# Fitting a nanobody to a YdhG-like protein

How does a binder cover greasy side chains when charged ones lie right beside them? This site on a bacterial YdhG-like domain-containing protein mixes tryptophans and isoleucines with lysines, arginines and aspartates, which are costly to pull out of water without a partner.

Target sequence: MEVNEFMQKLEHPLKAEVEALRKIIREADPKIAERVKWNAPSYYYKLDMAAFNLRQTKFVQLILIFPKGLIKDTSGLLLGDWKDRREARFANMEEVRAKAPALKKVVREWVKLVEQTC

Starting nanobody: EVQLVESGGGVVQPGRSLRLSCAASGFTFSDYEMHWVRQAPGKGLEWIGNIDYFGDTEYNPSLKSLVTISRDDSTNTLYLQMNSLRAEDTAIYYCARKDYIDVGTSRLYWGKGTLVTVSS

A model of the two together, with the target as the first chain:
């Protein structure tokens, strides 16, 4: 299923925020590709990078995956204490816009790490 | 539709070993984290362990020396090897699927379970 088709059928209270984040992620680095995986828009380059968890409806939850090591984040964007995953949360469009620079930075650093180690 | 079908249960004598299987269909098995959970008669659910989509395992510390979880992505099958079985291992054994990205929750898709009875 194409991600655009998935999004067309999606019922989520923060659908507009998901759409904005899709654009932000894709614009951060042209190497990042998009597909449907884990029943959500998911992002990869050689390895899986991120996916939305759309079961969460109080905020948009984006899960970032770090198979080649956690990335230092001084902005407070990345939350959680899992071994190889972190979450980023976006409660509304204002938060999407405010957190976009930090998200783009994390995506670019993730791509660099994967290129150095793959 | 998503299906998880456990097999290999039955009556077994104490001290013996048993391997359970869980056949998966209706989803891309290799993309998911898989769990084994059991429920003894009159007791709550006890988590046995999991195997993530990378193949890394994690176990309940109280069971770690007695069990091994494995997966075969080419046959869409999850396995539980149990050794040195005891009467207290009598339970219904469930396999379960967890979405890898559904962090911080215990949301699972459950199989129907298979009964293991350890009879002295």
């Amino acid at each position: 299923m194409e991600v655009n088709e998935f999004m067309q059928k999606l019922e989520h209270p923060l659908k507009a925020e998901v759409e904005a984040l899709r654009k932000i992620i894709r614009e951060a680095d042209p190497k990042i590709a998009e597909r449907v995986k884990w029943n959500a828009p998911s992002y990869y380059y050689k390895l899986d990078m991120a996916a939305f968890n759309l079961r969460q409806t109080k905020f948009v939850q984006l899960i970032l995956i770090f198979p080649k090591g956690l990335i230092k984040d001084t902005s407070g964007l990345l939350l959680g204490d899992w071994k190889d995953r972190r979450e980023a949360r976006f409660a509304n469009m204002e938060e999407v816009r405010a957190k976009a620079p930090a998200l783009k930075k994390v995506v670019r650093e993730w791509v660099k790490l994967v290129e150095q180690t793959c | 539709e998503v299906q998880l079908v456990e097999s290999g249960g039955g009556v077994v004598q104490p001290g013996r070993s048993l391997r359970l299987s869980c056949a998966a269909s209706g989803f891309t098995f290799s993309d998911y984290e898989m769990h084994w959970v059991r429920q003894a008669p009159g007791k709550g659910l006890e988590w046995i362990g999991n195997i993530d989509y990378f193949g890394d395992t994690e176990y309940n510390p109280s069971l770690k020396s007695l069990v091994t979880i494995s997966r075969d992505d080419s046959t869409n099958t999850l396995y539980l090897q149990m050794n040195s079985l005891r009467a207290e291992d009598t339970a219904i054994y469930y396999c379960a699927r967890k979405d890898y990205i559904d962090v911080g929750t215990s949301r699972l898709y459950w199989g129907k379970g298979t009964l293991v009875t350890v009879s002295s």

All structures and outcomes here are computed predictions about the interface, not measurements. Numbering runs sequentially along each chain, without an antibody scheme. Each trial mutates the best design so far in its binding loops, CDR1 to CDR3.

## Trial 1: S30D+D31E+E58D

Problem: In CDR1, Asp31 salt-bridges target Lys37 and hydrogen-bonds through its backbone to target Trp38. Binder Ser30 and Glu58 (CDR2) lack steady contacts. Is S30D+D31E+E58D predicted to bind less well than the start?

Solution: No, better, and all three mutations are kept. Glu31 loses the salt bridge but packs against both target residues and adds a hydrogen bond to Trp38's backbone. Binder Asp30 stays free, Asp58 grazes target Lys83, and binder Asp102 gains a salt bridge to target Arg55. Glutamate's reach may help, though no mutation can be credited alone.

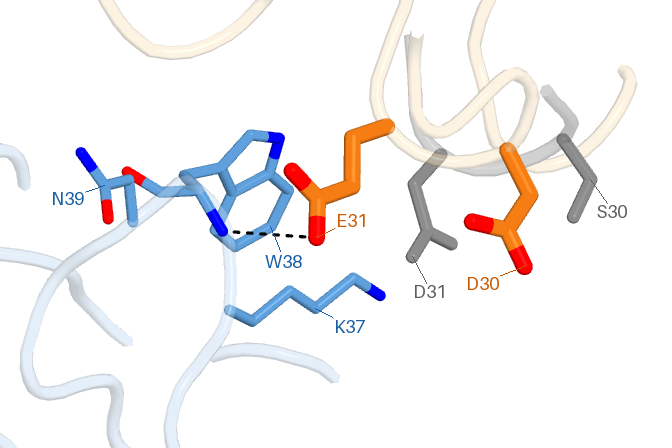
D31E and S30D near target Lys37 and Trp38, with old side chains gray, new ones orange and target residues blue. These views use one predicted model apiece and draw its polar contacts as dashes; a bond that most other predictions lack is treated as absent in the text.

## Trial 2: D99E

Problem: Asp99 in CDR3 rests against target Arg55, forming a salt bridge. Does D99E hurt predicted binding?

Solution: Yes, badly, and no reliable pose emerges. The charge is unchanged, so the extra length probably fits poorly.

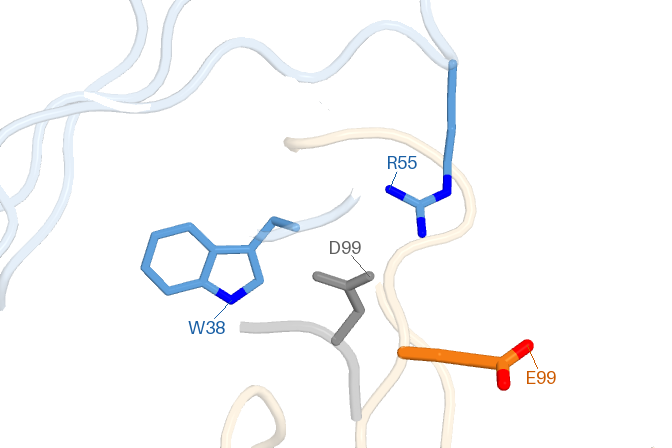
D99E overlaid on the earlier pose, with target Trp38 and Arg55.

## Trial 3: I101T

Problem: Ile101 in CDR3 nestles among target Trp38, Ala51, Ile63 and Ile65. Does I101T compromise modelled binding?

Solution: Yes, severely, leaving the binder's placement uncertain. Smaller, polar threonine likely fills this greasy patch poorly.

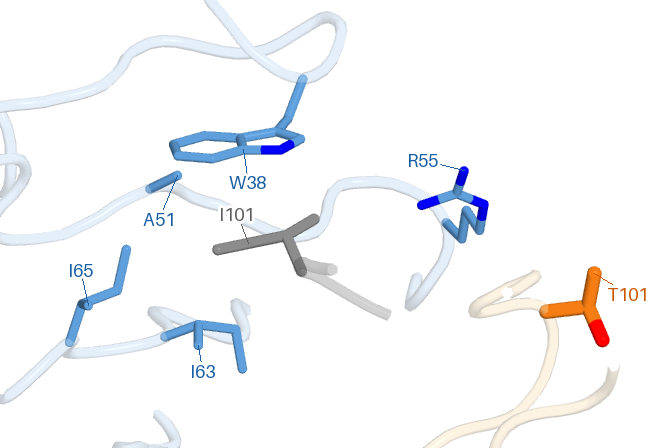
I101T overlaid on the earlier pose, with target Trp38, Ala51, Ile63 and Ile65.

## Trial 4: V103D

Problem: Val103 in CDR3 touches target Ile63, Trp82 and Arg85. True or false: V103D is predicted to outperform the best design so far.

Solution: False, it falls far short, with no dependable pose. Burying a charge beside nonpolar groups probably costs more than the arginine can repay.

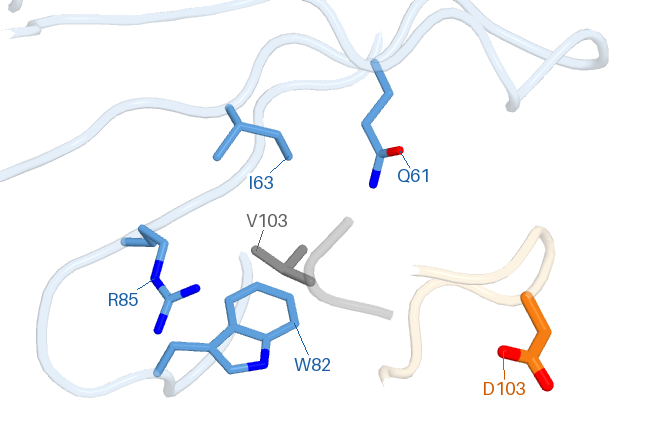
V103D overlaid on the earlier pose, with target Ile63, Trp82 and Arg85.

## Trial 5: G104N

Problem: Gly104 in CDR3 has no lasting target contact. What's the computed binding verdict on G104N?

Solution: Favorable, and the mutation is kept. Asn104 hydrogen-bonds to target Gln61, which plausibly outweighs binder Val103 losing touch with target Arg85.

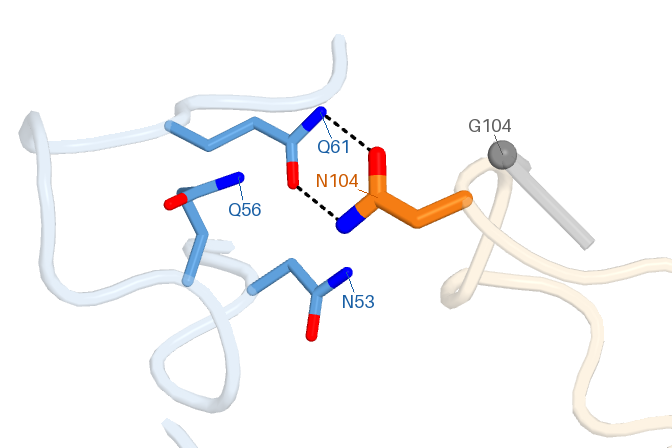
G104N with target Asn53, Gln56 and Gln61.

## Trial 6: Y53P

Problem: Tyr53 in CDR2 lies against target Trp38 and Asp48, hydrogen-bonding to the latter. What does Y53P do to predicted affinity?

Solution: It raises it, and is carried forward. Pro53 makes no steady contact, but neighboring Phe54 now packs against both target residues. Proline may reshape the loop to present that ring, offsetting a lost salt bridge between binder Glu33 and target Arg85.

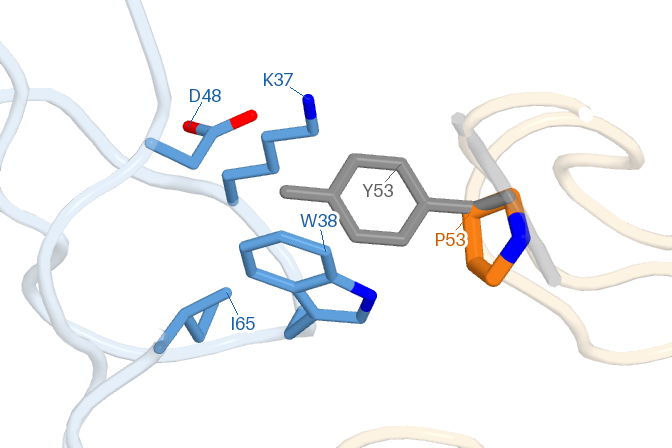
Y53P with target Trp38 and Asp48.

## Trial 7: Y100R

Problem: Tyr100 in CDR3 packs against target Trp38, Ile65 and Arg85, and hydrogen-bonds to target Asp84 and, through its backbone, Arg85. Is Y100R expected to bind less well than the best design so far?

Solution: Yes, far less well, without a trustworthy pose. Arginine likely cannot replace the ring's packing and may repel target Arg85.

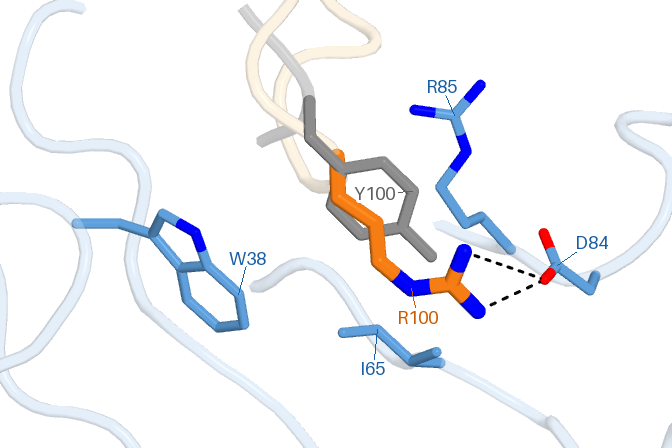
Y100R with target Trp38, Ile65, Asp84 and Arg85.

## Trial 8: D52N

Problem: Asp52 in CDR2 sits near another negative charge, target Asp84. Does D52N hurt modelled binding?

Solution: No, it is essentially unchanged, so Asp52 stays. Asn52 replaces the like-charge pairing with a hydrogen bond, and the contacts don't explain why this gains nothing.

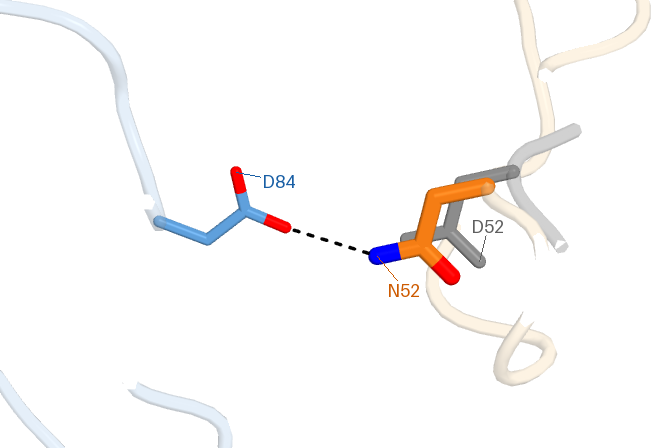
D52N with target Asp84.

## Trial 9: I101T

Problem: Binder Ile101 now contacts target Trp38, Ala51, Asn53 and Ile63. Does I101T compromise predicted binding in this background?

Solution: Yes, it does. Thr101 gains a backbone hydrogen bond to target Asn53 but packs only against target Trp38, again suggesting that nonpolar bulk matters.

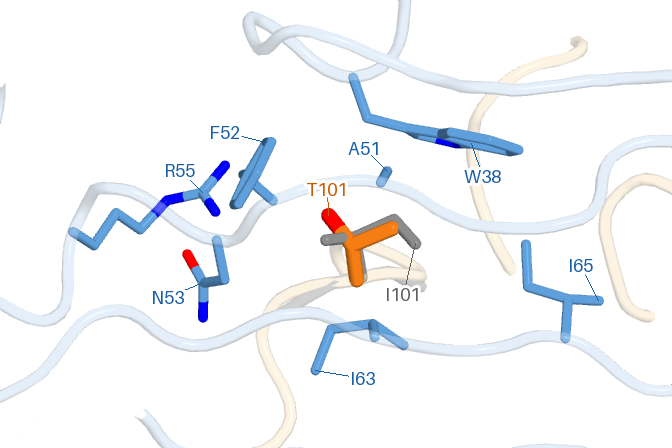
I101T with target Trp38, Ala51, Asn53 and Ile63.

## Trial 10: E31D+E33D+D56F

Problem: In CDR1, Glu31 engages target Lys37 and Trp38, while Glu33 grazes target Arg85. In CDR2, Asp56 salt-bridges target Lys83. True or false: E31D+E33D+D56F is predicted to outperform the best design so far.

Solution: False, it underperforms. Asp31 keeps target Trp38 but loses Lys37, and neither Asp33 nor Phe56 finds a steady partner. The missing salt bridge may contribute, but the effects cannot be separated.

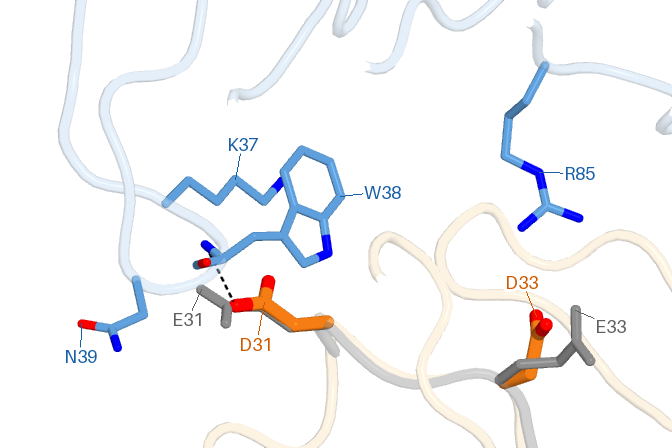
E31D and E33D with target Lys37, Trp38 and Arg85.

## Trial 11: Y100Q

Problem: Binder Tyr100 spans target Trp38, Ile65, Asp84 and Arg85. What's the computed binding verdict on Y100Q?

Solution: Strongly unfavorable, with no convincing pose. Glutamine can still hydrogen-bond, so the missing ring is the likelier cause.

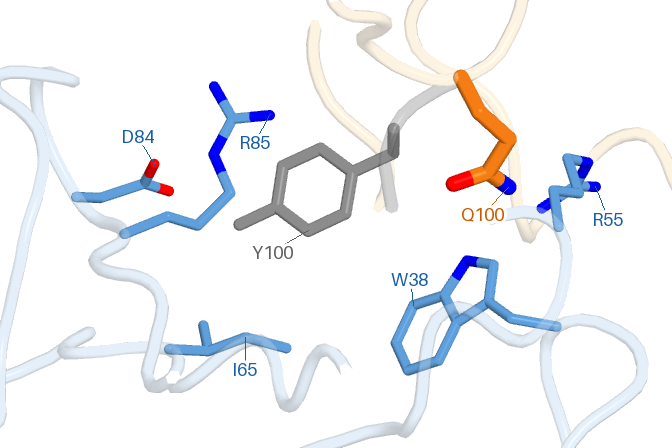
Y100Q overlaid on the earlier pose, with target Trp38, Ile65, Asp84 and Arg85.

## Trial 12: E31M

Problem: Binder Glu31 leans on target Lys37 and Trp38, hydrogen-bonding with the latter. What does E31M do to predicted affinity?

Solution: It lowers it sharply. The pose shifts and Met31 holds no steady contact, perhaps because its side chain cannot replace the carboxylate's bond to the target backbone.

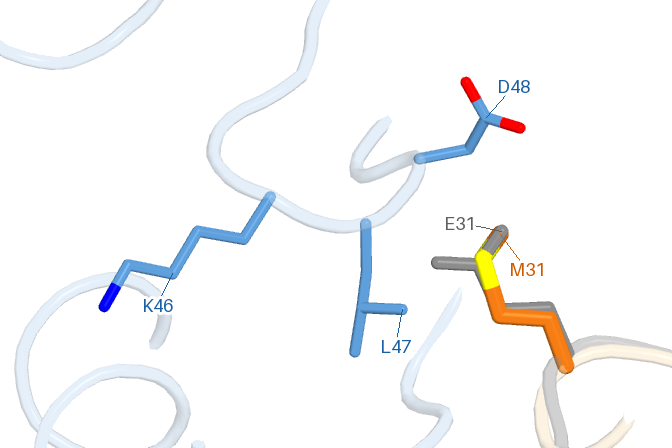
E31M with target Lys46, Leu47 and Asp48, the old binder overlaid on the new pose.

## Trial 13: Y100D

Problem: Binder Tyr100 contacts the target's positive Arg85 and negative Asp84, besides Trp38 and Ile65. Is Y100D expected to bind less well than the best design so far?

Solution: Yes, much less well, and the pose is uncertain. Short aspartate probably forfeits packing and repels target Asp84.

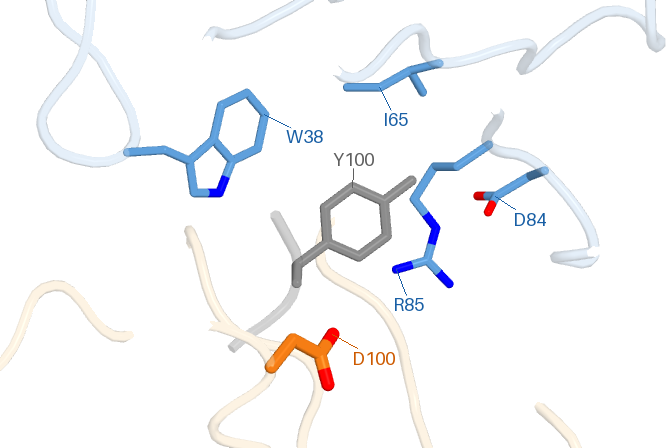
Y100D overlaid on the earlier pose, with target Trp38, Asp84 and Arg85.

## Trial 14: D102E

Problem: Asp102 in CDR3 hydrogen-bonds to target Asn53 and salt-bridges target Arg55, packing against both. Does D102E hurt modelled binding?

Solution: Yes, it hurts. Glu102 keeps both polar links, but binder Asn104 loses its bond to target Gln61, and binder Lys98 approaches the like-charged target Arg85. The longer side chain seems to nudge the loop.

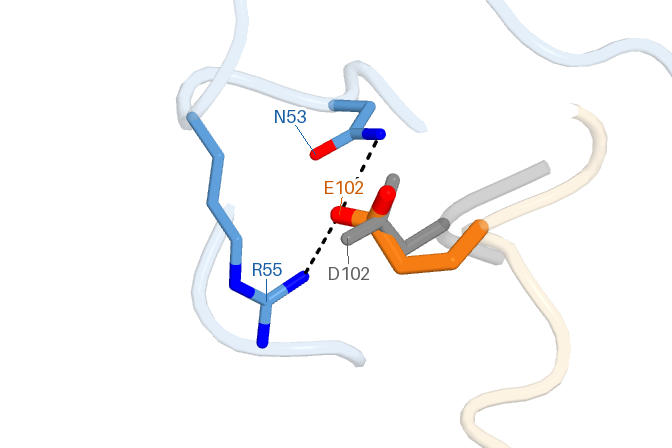
D102E with target Asn53 and Arg55.

## Trial 15: Y100E

Problem: Binder Tyr100 covers target Trp38, Ile65 and Arg85 and bonds to target Asp84. Does Y100E compromise predicted binding?

Solution: Yes, greatly, and the binder cannot be placed reliably. Glutamate reaches farther than aspartate but presumably still lacks the broad surface needed.

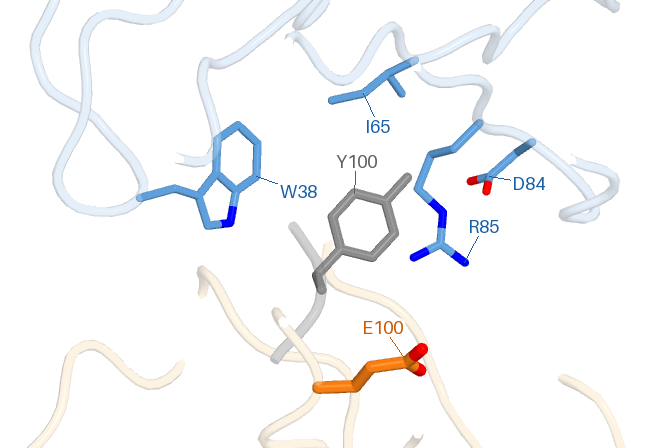
Y100E overlaid on the earlier pose, with target Trp38, Asp84 and Arg85.

## Trial 16: V103D

Problem: Binder Val103 now rests on target Ile63 and Trp82. True or false: V103D is predicted to outperform the best design so far.

Solution: False, it does far worse. Asp103 trades that packing for a hydrogen bond to target Gln61, while binder Tyr100 and Asp102 lose theirs to target Asp84 and Asn53, respectively. A charge here appears to unsettle the loop.

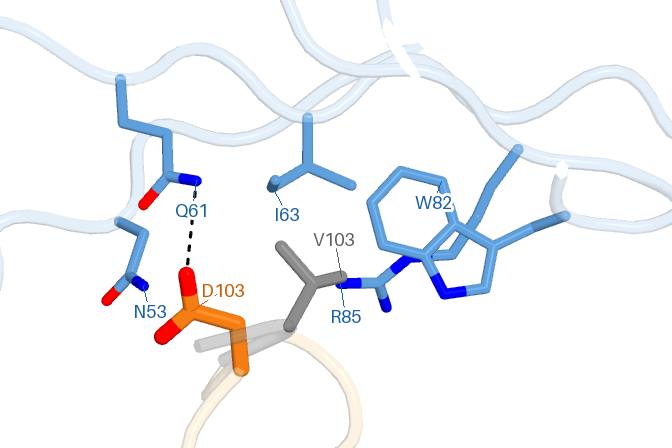
V103D with target Gln61, Ile63 and Trp82.

## Trial 17: E31D+P53F+N104G

Problem: Binder Glu31 engages target Lys37 and Trp38, binder Pro53 has no steady partner, and binder Asn104 bonds to target Gln61. What's the computed binding verdict on E31D+P53F+N104G?

Solution: Strongly unfavorable. Asp31 salt-bridges target Lys37 but releases Trp38, Phe53 finds no partner, and Gly104 only brushes target Trp82. Binder Phe54 also leaves target Trp38 and Asp48. These losses probably add up, though none is isolated.

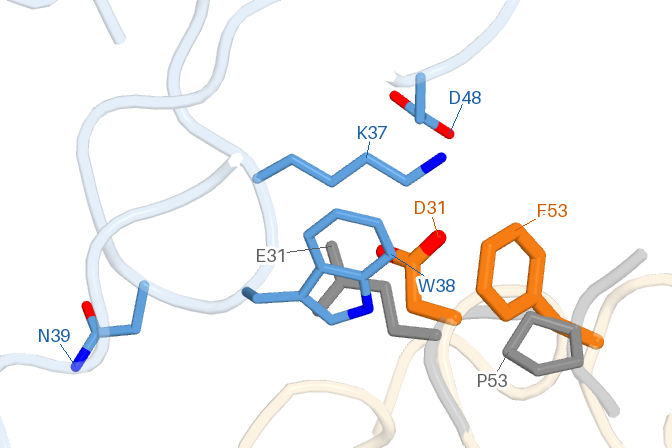
E31D and P53F with target Lys37, Trp38 and Asp48.

## Trial 18: E31W+Y100E+I101N

Problem: Binder Glu31, Tyr100 and Ile101 all touch target Trp38. What does E31W+Y100E+I101N do to predicted affinity?

Solution: It lowers it steeply, leaving no credible pose. Y100E alone is very damaging and may suffice to explain this.

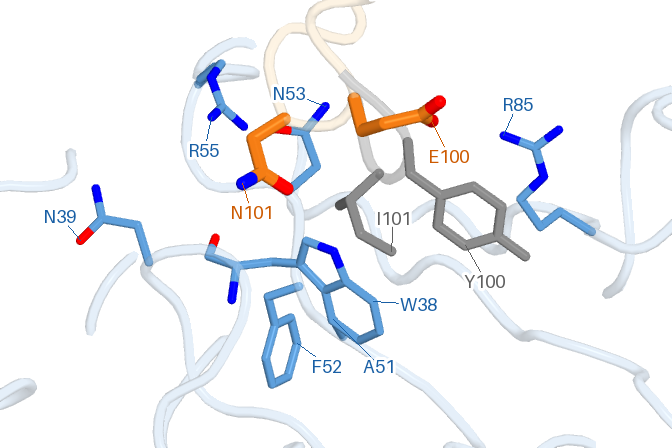
I101N and Y100E overlaid on the earlier pose, with target Trp38, Ala51 and Arg85.

## The resulting design

The overall best carries S30D+D31E+Y53P+E58D+G104N. It is predicted to bind far better than the start, with a confidently modelled interface.

Final sequence: EVQLVESGGGVVQPGRSLRLSCAASGFTFDEYEMHWVRQAPGKGLEWIGNIDPFGDTDYNPSLKSLVTISRDDSTNTLYLQMNSLRAEDTAIYYCARKDYIDVNTSRLYWGKGTLVTVSS

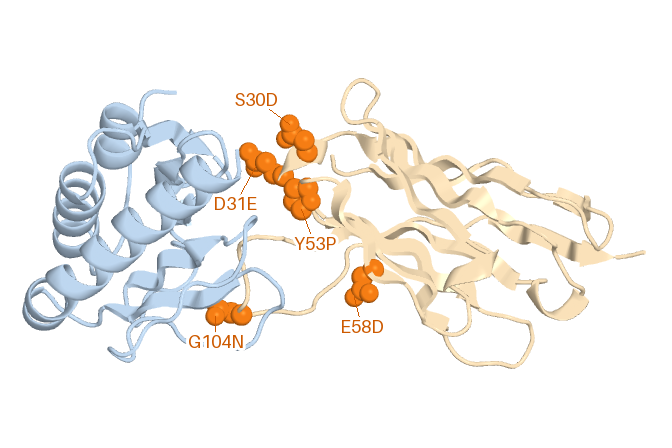
The final complex, with the target pale blue, the binder pale orange and mutated side chains as orange spheres.

## What this target wants

The predictions favor a CDR3 with aromatic Tyr100 and nonpolar Ile101 and Val103, together covering target Trp38, Ile63, Ile65 and Trp82. Short acids at binder positions 99 and 102 pair with target Arg55, and an amide at 104 reaches target Gln61.

Around this core, they favor binder Glu31 bonding to target Trp38, and binder Pro53, which appears to bring Phe54 against the same tryptophan. Binder Asp56 pairs with target Lys83, though its value is not tested alone.

The changes to avoid, by these predictions, are polar or charged replacements at binder positions 100, 101 and 103, longer acids at 99 and 102, and methionine at 31.